The starting design is an 81-residue minibinder that lays three helices against a DUF6616 family protein from Alphaproteobacteria. The structures and binding effects described here are computed, not measured, and may be mistaken.

Target sequence: MSLAFIELYNPKPSWSALSRSAQEEFMKAVTGHVEGAVAAGVEILAFGTNEASTSRRSPYEYFCVYRLPHADLAREFENLIQASGWYDYFEQTNLCGKSVGVAEHFHSHISR

Starting binder sequence: MRREFEAALRSARRILRRVPPEDRRRVIDYLESFARAYERILEDANAEDDSDDDALPLRAAAEARARIFSEVLDVLERELD

Co-folded model of the target and the binder:
Amino acid sequence: MSLAFIELYNPKPSWSALSRSAQEEFMKAVTGHVEGAVAAGVEILAFGTNEASTSRRSPYEYFCVYRLPHADLAREFENLIQASGWYDYFEQTNLCGKSVGVAEHFHSHISR
Amino acid sequence: MRREFEAALRSARRILRRVPPEDRRRVIDYLESFARAYERILEDANAEDDSDDDALPLRAAAEARARIFSEVLDVLERELD
């Protein structure tokens, strides 16, 4: 029923090329977008910076982890991120999938 | 750009349907923040006014996005009323 949606990203040179004022306005807009998503039922699970000392570390510096109530909303959330221009300024990879419990998750790893 | 406008509008409408009615104005105001962000990006780009060909695609993209957000906001504000 609910989905996890995970964003992993780094700033591109195009982000660094924006003025401080433009960066501030853009992040204010991104903040508002996220608050709108929360009003629509998205749950923020964790935002953060990838620890430098993490074992087997992902090459991305930042992460956002959400829980989405429906697959429909996941699609619309992705469409608005695309339309915002986020990917012009950030290199990102996403994970999205059904959130399952511990037993179901690890049972699925048993062959056949 | 018309496909991008229609896709953004469709997604914004679908998200707003899930937002409680009392919060919808606030959510629309957040979309306005994106329009303002792209206006600032364009102001900065126009002030630099150099011949760097690498900057032209980003300026064009910012212009298209500013137009898309402005048009989406115009429609959504009329529908909210």

The binder's first helix lies against the target's Glu76 and Leu80. Its second runs along the target from Ser19 to Gly36, setting the binder's Phe34 and Tyr38 against the target's Phe26 and Ser84. Its third reaches the target between Gln82 and Asp88.

The first variant changes Tyr30 to Val and Arg65 to Ile, and predicted binding is much reduced. In the second helix, Tyr30 hydrogen-bonds to the target's Glu35; in the third, Arg65 forms a salt bridge with the target's Asp88 and hydrogen-bonds to nearby backbone. Neither hydrocarbon replacement can do this. No reliable bound structure emerges, and the starting design stays.

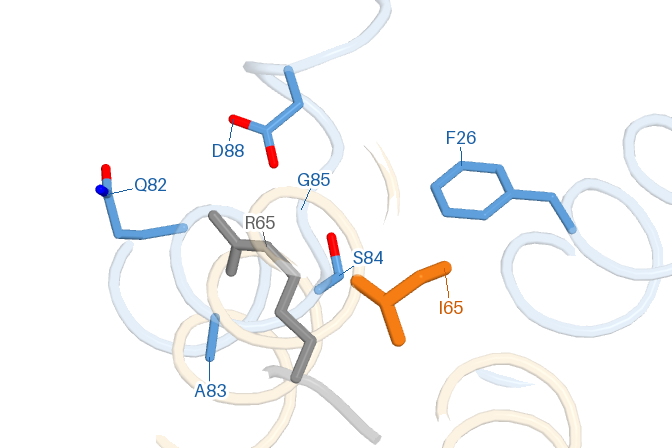
Arg65 to Ile, overlaid on the earlier pose near the target's Gln82 and Asp88, with the old side chain gray, the new one orange and target residues blue. Dashes in these pictures mark polar contacts in a single prediction; the description keeps to bonds found in a majority of the models.

Relative to the starting design, Tyr30 to Asn is predicted to bind better. The tyrosine's contact with the target's Glu35 disappears, but the shorter amide still rests on the target's Gly32 and now hydrogen-bonds to its backbone. Glycine leaves the main chain exposed, which may suit a compact polar partner. This becomes the best design so far.

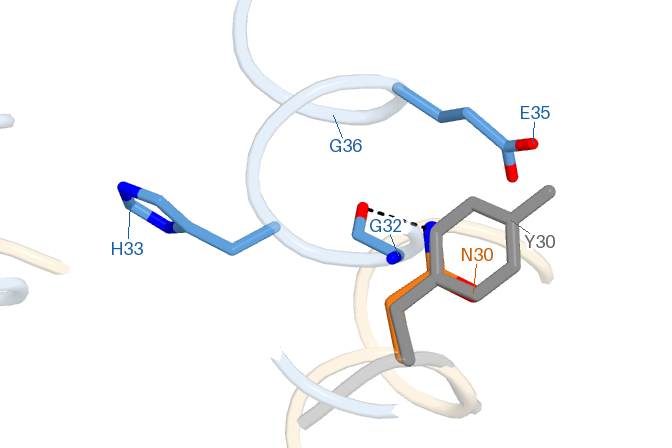
Tyr30 to Asn beside the target's Gly32 and Glu35.

For Ile15 to Arg, Phe69 to Ala and Val72 to Phe, predicted affinity falls sharply. Ile15 lies against the target's Glu76 and Leu80, and Phe69 covers the target's Ala83 and Ser84, while Val72 has no lasting contact. Adding charge at one hydrophobic contact and stripping a ring from another could both hurt, but the variant cannot be placed with confidence and is dropped.

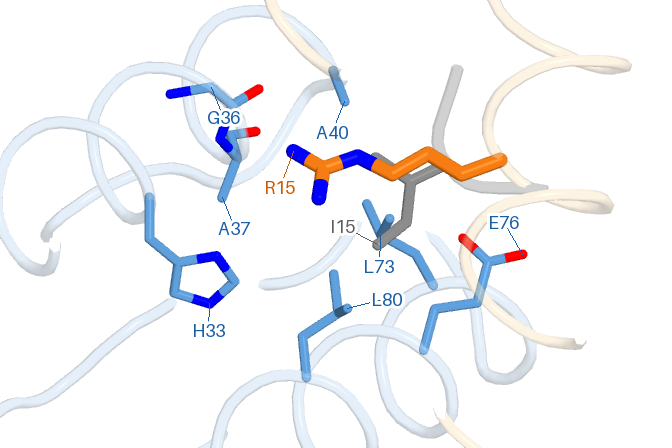
Ile15 to Arg near the target's Leu73, Glu76 and Leu80.

Combining Arg18 to Ile, Ser33 to Gln and Phe34 to Met is expected to be a setback. Ile18 keeps the target's Ala40 but loses its Leu73 and the hydrogen bond to its His70. Met34 gives up the target's Val30 and His33, perhaps because a flexible chain covers less than a flat ring. Gln33 touches the target's Ala29 as serine did. None is kept.

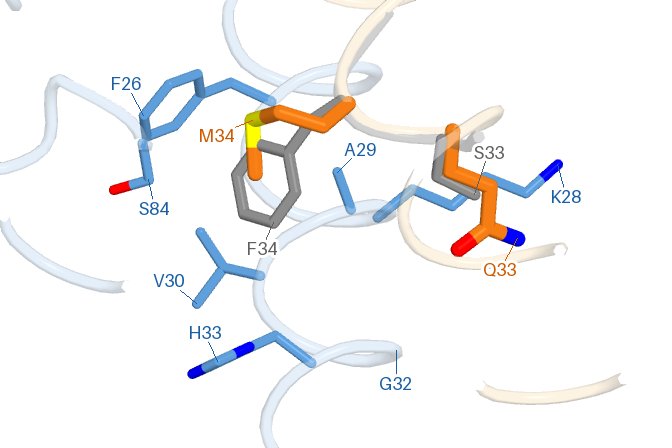
Phe34 to Met and Ser33 to Gln near the target's Phe26, Ala29 and His33.

The binder bearing Ala7 to Arg and Ala12 to Ser is predicted to engage the target more tightly than the best design so far. From the first helix, the long Arg7 reaches the target's Asn79, where alanine made no regular contact. Position 12 grazes the target's Leu80 either way. The added reach may explain the gain, though it is not tested alone. Both are carried forward.

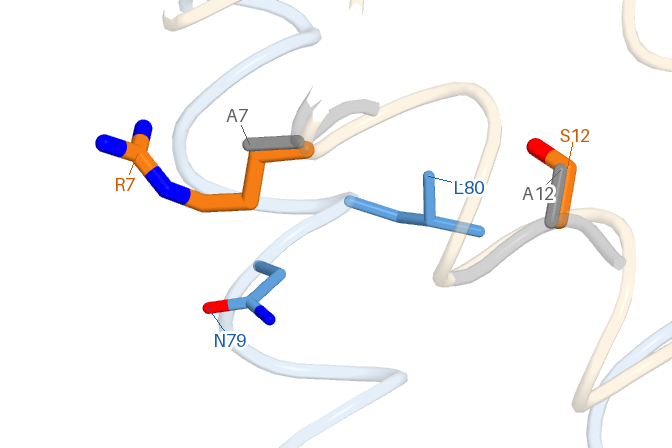
Ala7 to Arg and Ala12 to Ser beside the target's Asn79 and Leu80.

With Ala37 to Leu, Tyr38 to Thr and Ile41 to Arg applied, modelled binding is far weaker. These second-helix residues cover the target's Leu18, Glu25 and Phe26, and Tyr38 also hydrogen-bonds to the backbone of the target's Ser84. Leucine may crowd a close fit, threonine lacks tyrosine's reach, and arginine brings charge to a hydrophobic spot. No dependable pose is found, and all are discarded.

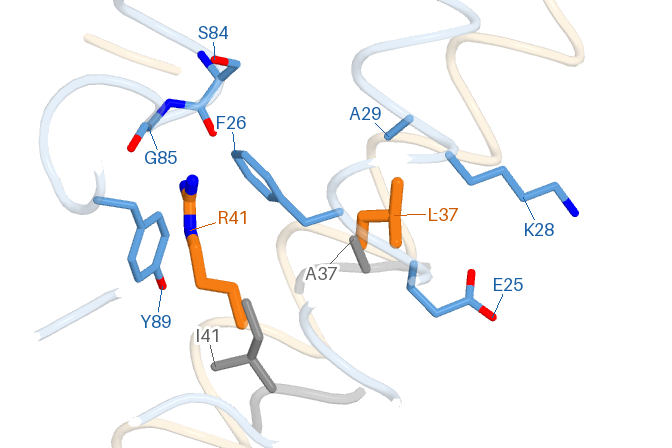
Ile41 to Arg and Ala37 to Leu, overlaid on the earlier pose near the target's Glu25, Phe26 and Tyr89.

Against the best design so far, the variant with Ser11 to Ala, Ile15 to Val and Ser33 to Ala is predicted to bind worse. Ala11 loses the hydrogen bonds to the target's Glu76 and Asn79, Val15 only brushes the surface, and Ala33 stays on the target's Ala29. Shrinking neighbouring side chains plausibly leaves the first helix loosely seated. The variant is set aside.

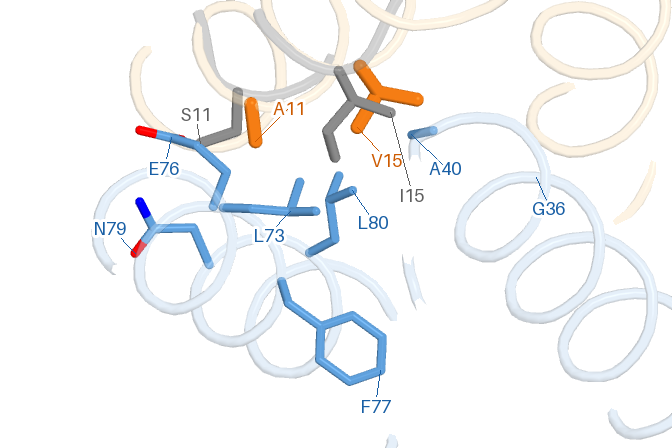
Ser11 to Ala and Ile15 to Val near the target's Glu76, Asn79 and Leu80.

For Arg26 to Phe, Arg65 to Ile and Phe69 to Ile, expected affinity drops steeply. Arg26 only skims the target's Glu35 and Ala39, but the other mutations remove the salt bridge to the target's Asp88 and the ring over its Ser84. The third helix may lose its hold, although the model offers no trustworthy complex to inspect. Nothing is retained.

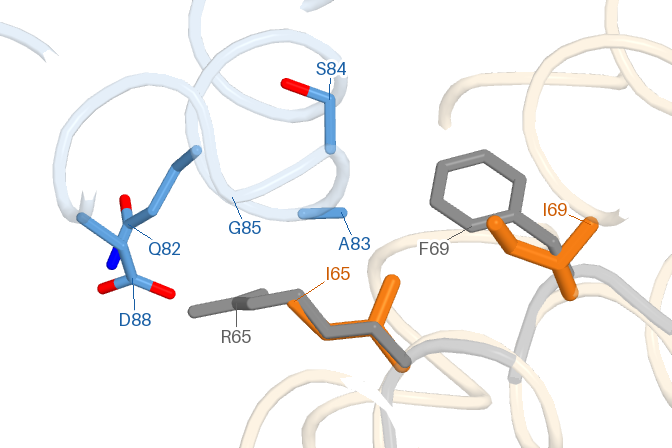
Arg65 to Ile and Phe69 to Ile, overlaid on the earlier pose near the target's Ser84 and Asp88.

Pairing Met1 to Ala with Ile28 to Ala is predicted to be an improvement. Neither the chain's first residue nor position 28 in the second helix holds the target, before or after. Elsewhere, the binder's Tyr38 gains contact with the target's Tyr89, and its Arg65 loses a backbone hydrogen bond to the target's Gln82. These shifts do not clearly explain the result. Both mutations are kept.

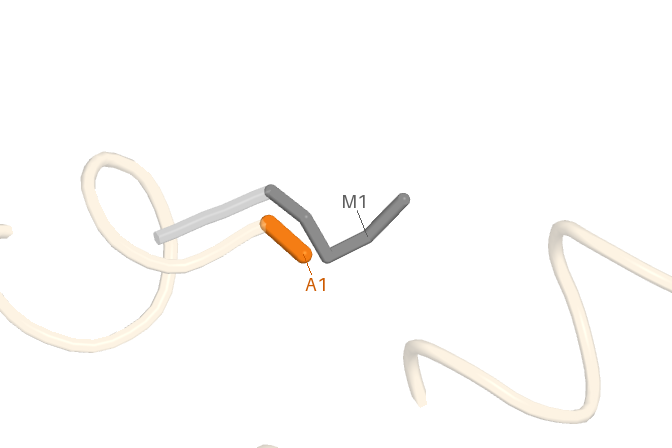
Met1 to Ala, with no target residue close enough to be drawn.

The binder bearing Ala8 to Gly, Ile15 to Leu and Arg40 to Ala is expected to bind about as tightly as the best design so far. Gly8 still grazes the target's Leu80. Leu15 keeps that leucine and trades the target's Glu76 and Phe77 for its Ala40. The binder's Ala40 loses arginine's hydrogen bond to the target's Ser21. Gains and losses may cancel, and the variant is not adopted.

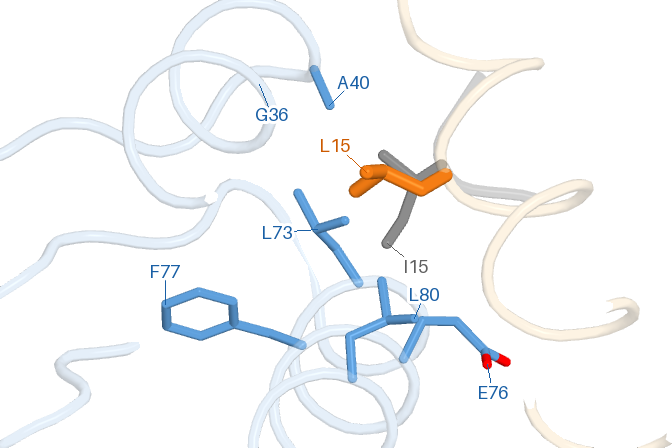
Ile15 to Leu among the target's Ala40, Glu76, Phe77 and Leu80.

With Arg17 to Asp, Arg40 to Ala and Ala66 to Tyr applied, computed binding is greatly diminished. Only Arg40 has steady target contacts, around Ser21, Ala22 and Glu25. The charge reversal in the first helix or the added bulk in the third might also disturb the binder itself. Without a credible pose the causes cannot be separated, and the variant is dropped.

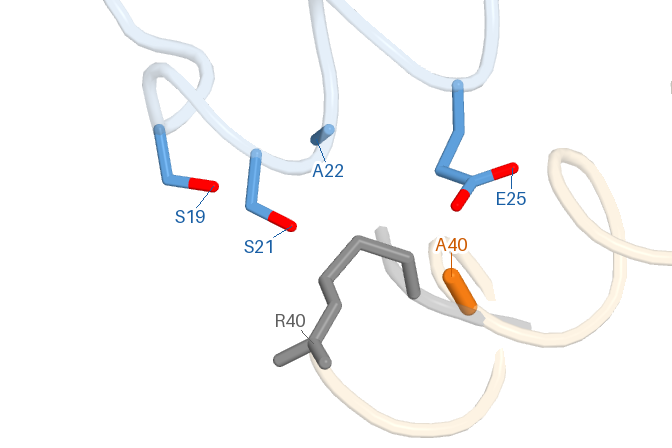
Arg40 to Ala, overlaid on the earlier pose near the target's Ser21, Ala22 and Glu25.

Relative to the best design so far, the variant with Ala8 to Gly, Ser11 to Ile and Arg14 to Lys is expected to bind better. Ile11 gives up serine's hydrogen bonds and lies against the target's Asn79 and Leu80. Lys14 preserves the salt bridge to the target's Glu76, while Gly8 makes no stable contact. Isoleucine may repay the lost bonds with hydrophobic surface that alanine could not offer, even as the binder's Arg7 and Ile15 lose contacts. All three are carried forward.

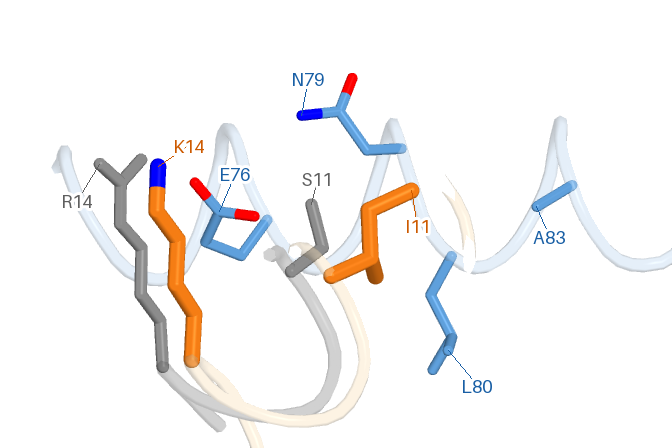
Ser11 to Ile and Arg14 to Lys beside the target's Glu76, Asn79 and Leu80.

For Arg40 to Ala alone, predicted affinity falls a long way. The hydrogen bond to the target's Ser21 goes, and the binder's distant Arg18 and Val19 slip off the target's Ala40. Arginine may help hold the whole binder in register. Since an earlier variant tolerated this mutation, its cost seems to depend on the surrounding sequence. Arg40 stays.

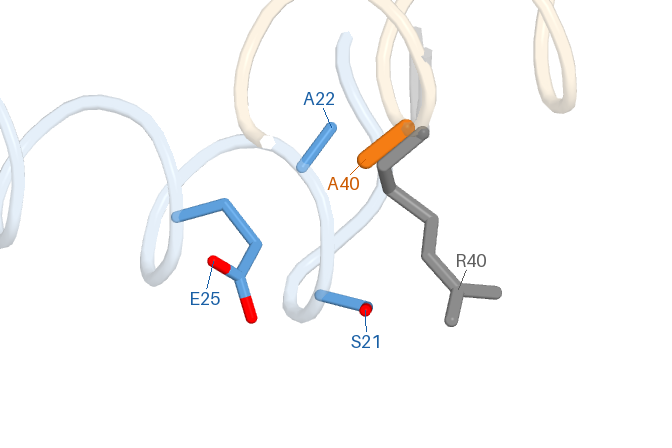
Arg40 to Ala beside the target's Ser21, Ala22 and Glu25.

Lys14 to Arg is expected to be a wash. Either side chain lies against the target's Glu76 and forms a salt bridge with it, so positive charge seems to matter more than its shape. This also suggests that lysine did not drive the earlier gain. Lys14 remains.

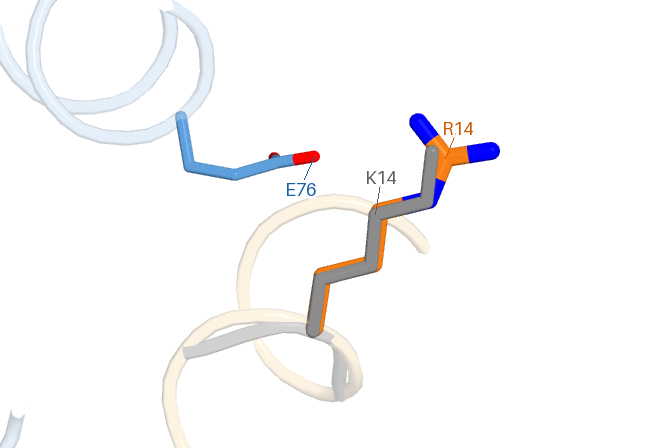
Lys14 to Arg facing the target's Glu76.

The binder bearing Arg7 to Leu and Val27 to Leu is predicted to bind far less tightly than the best design so far. Arg7 was only brushing the target's Gln82, and Val27 sat on the target's Gly36; neither leucine makes a lasting contact. Compact valine may fit that flat spot better, though the pair shares the result. Neither is kept.

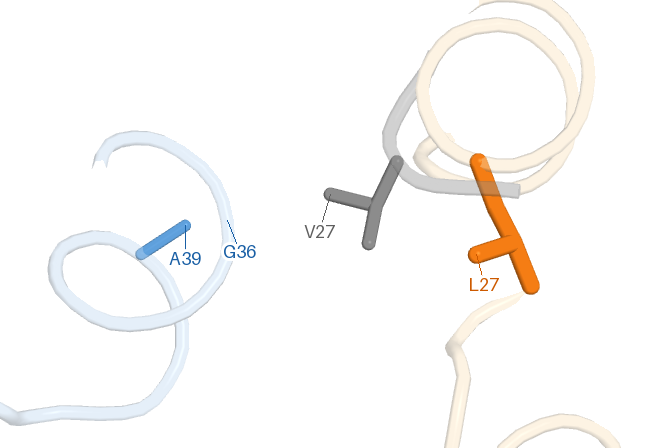
Val27 to Leu near the target's Gly36 and Ala39.

With Lys14 to Arg, Ile15 to Leu and Ala35 to Val applied, predicted binding is maintained. Leu15 moves from the target's Glu76 to its Ala40 and Leu80. Arg14 loses the salt bridge to that glutamate, but the binder's Arg18 takes it up, possibly compensating. Position 35 stays clear of the target. The best design so far stands.

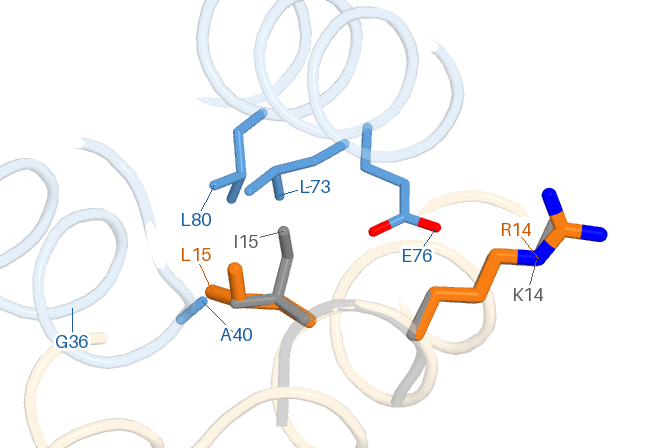
Ile15 to Leu and Lys14 to Arg near the target's Ala40, Glu76 and Leu80.

Against the best design so far, the variant with Lys14 to Ile, Asp44 to His and Phe69 to Asp is predicted to bind much worse. These mutations remove the positive charge facing the target's Glu76, replace the hydrogen-bond partner of its Ser19, and put an acid where a ring covered its Ser84. Any could contribute, and the bound arrangement is too uncertain to tell. The variant is discarded.

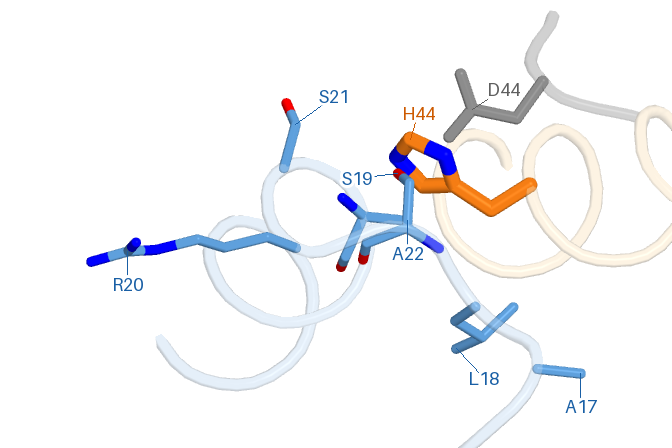
Asp44 to His, overlaid on the earlier pose near the target's Leu18, Ser19 and Ser21.

The best design overall carries Met1 to Ala, Ala7 to Arg, Ala8 to Gly, Ser11 to Ile, Ala12 to Ser, Arg14 to Lys, Ile28 to Ala and Tyr30 to Asn. It is predicted to bind far better than the starting design, through a confidently modelled interface.

Final binder sequence: ARREFERGLRISRKILRRVPPEDRRRVADNLESFARAYERILEDANAEDDSDDDALPLRAAAEARARIFSEVLDVLERELD

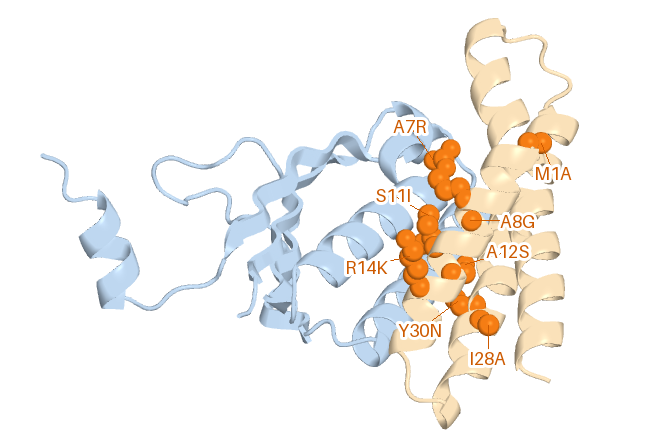
The final complex, with the target pale blue, the binder pale orange and side chains that differ from the start as orange spheres.

Against this target, the predictions favor a hydrophobic centre bordered by polar anchors. The centre uses the binder's aromatic Phe34, Tyr38 and Phe69 around the target's Phe26 and Ser84, alongside a small Ala37 and a hydrophobic Ile41. The first helix does well with isoleucine at 11 against the target's Leu80 and isoleucine or leucine at 15. Compact Val27 and Asn30 suit the target's glycine-bearing helix.

At the borders, the predictions favor lysine or arginine at binder position 14 for the target's Glu76, and Arg65 for its Asp88. The binder's Arg18, Arg40 and Asp44 supply hydrogen bonds to the target's His70, Ser21 and Ser19 respectively. Single mutations support Asn30, Arg40 and either base at 14; the other preferences rest on combined changes. The changes to avoid, by these predictions, are trimming the aromatic rings, putting charge on hydrophobic contacts, and replacing the long polar anchors with hydrocarbon side chains.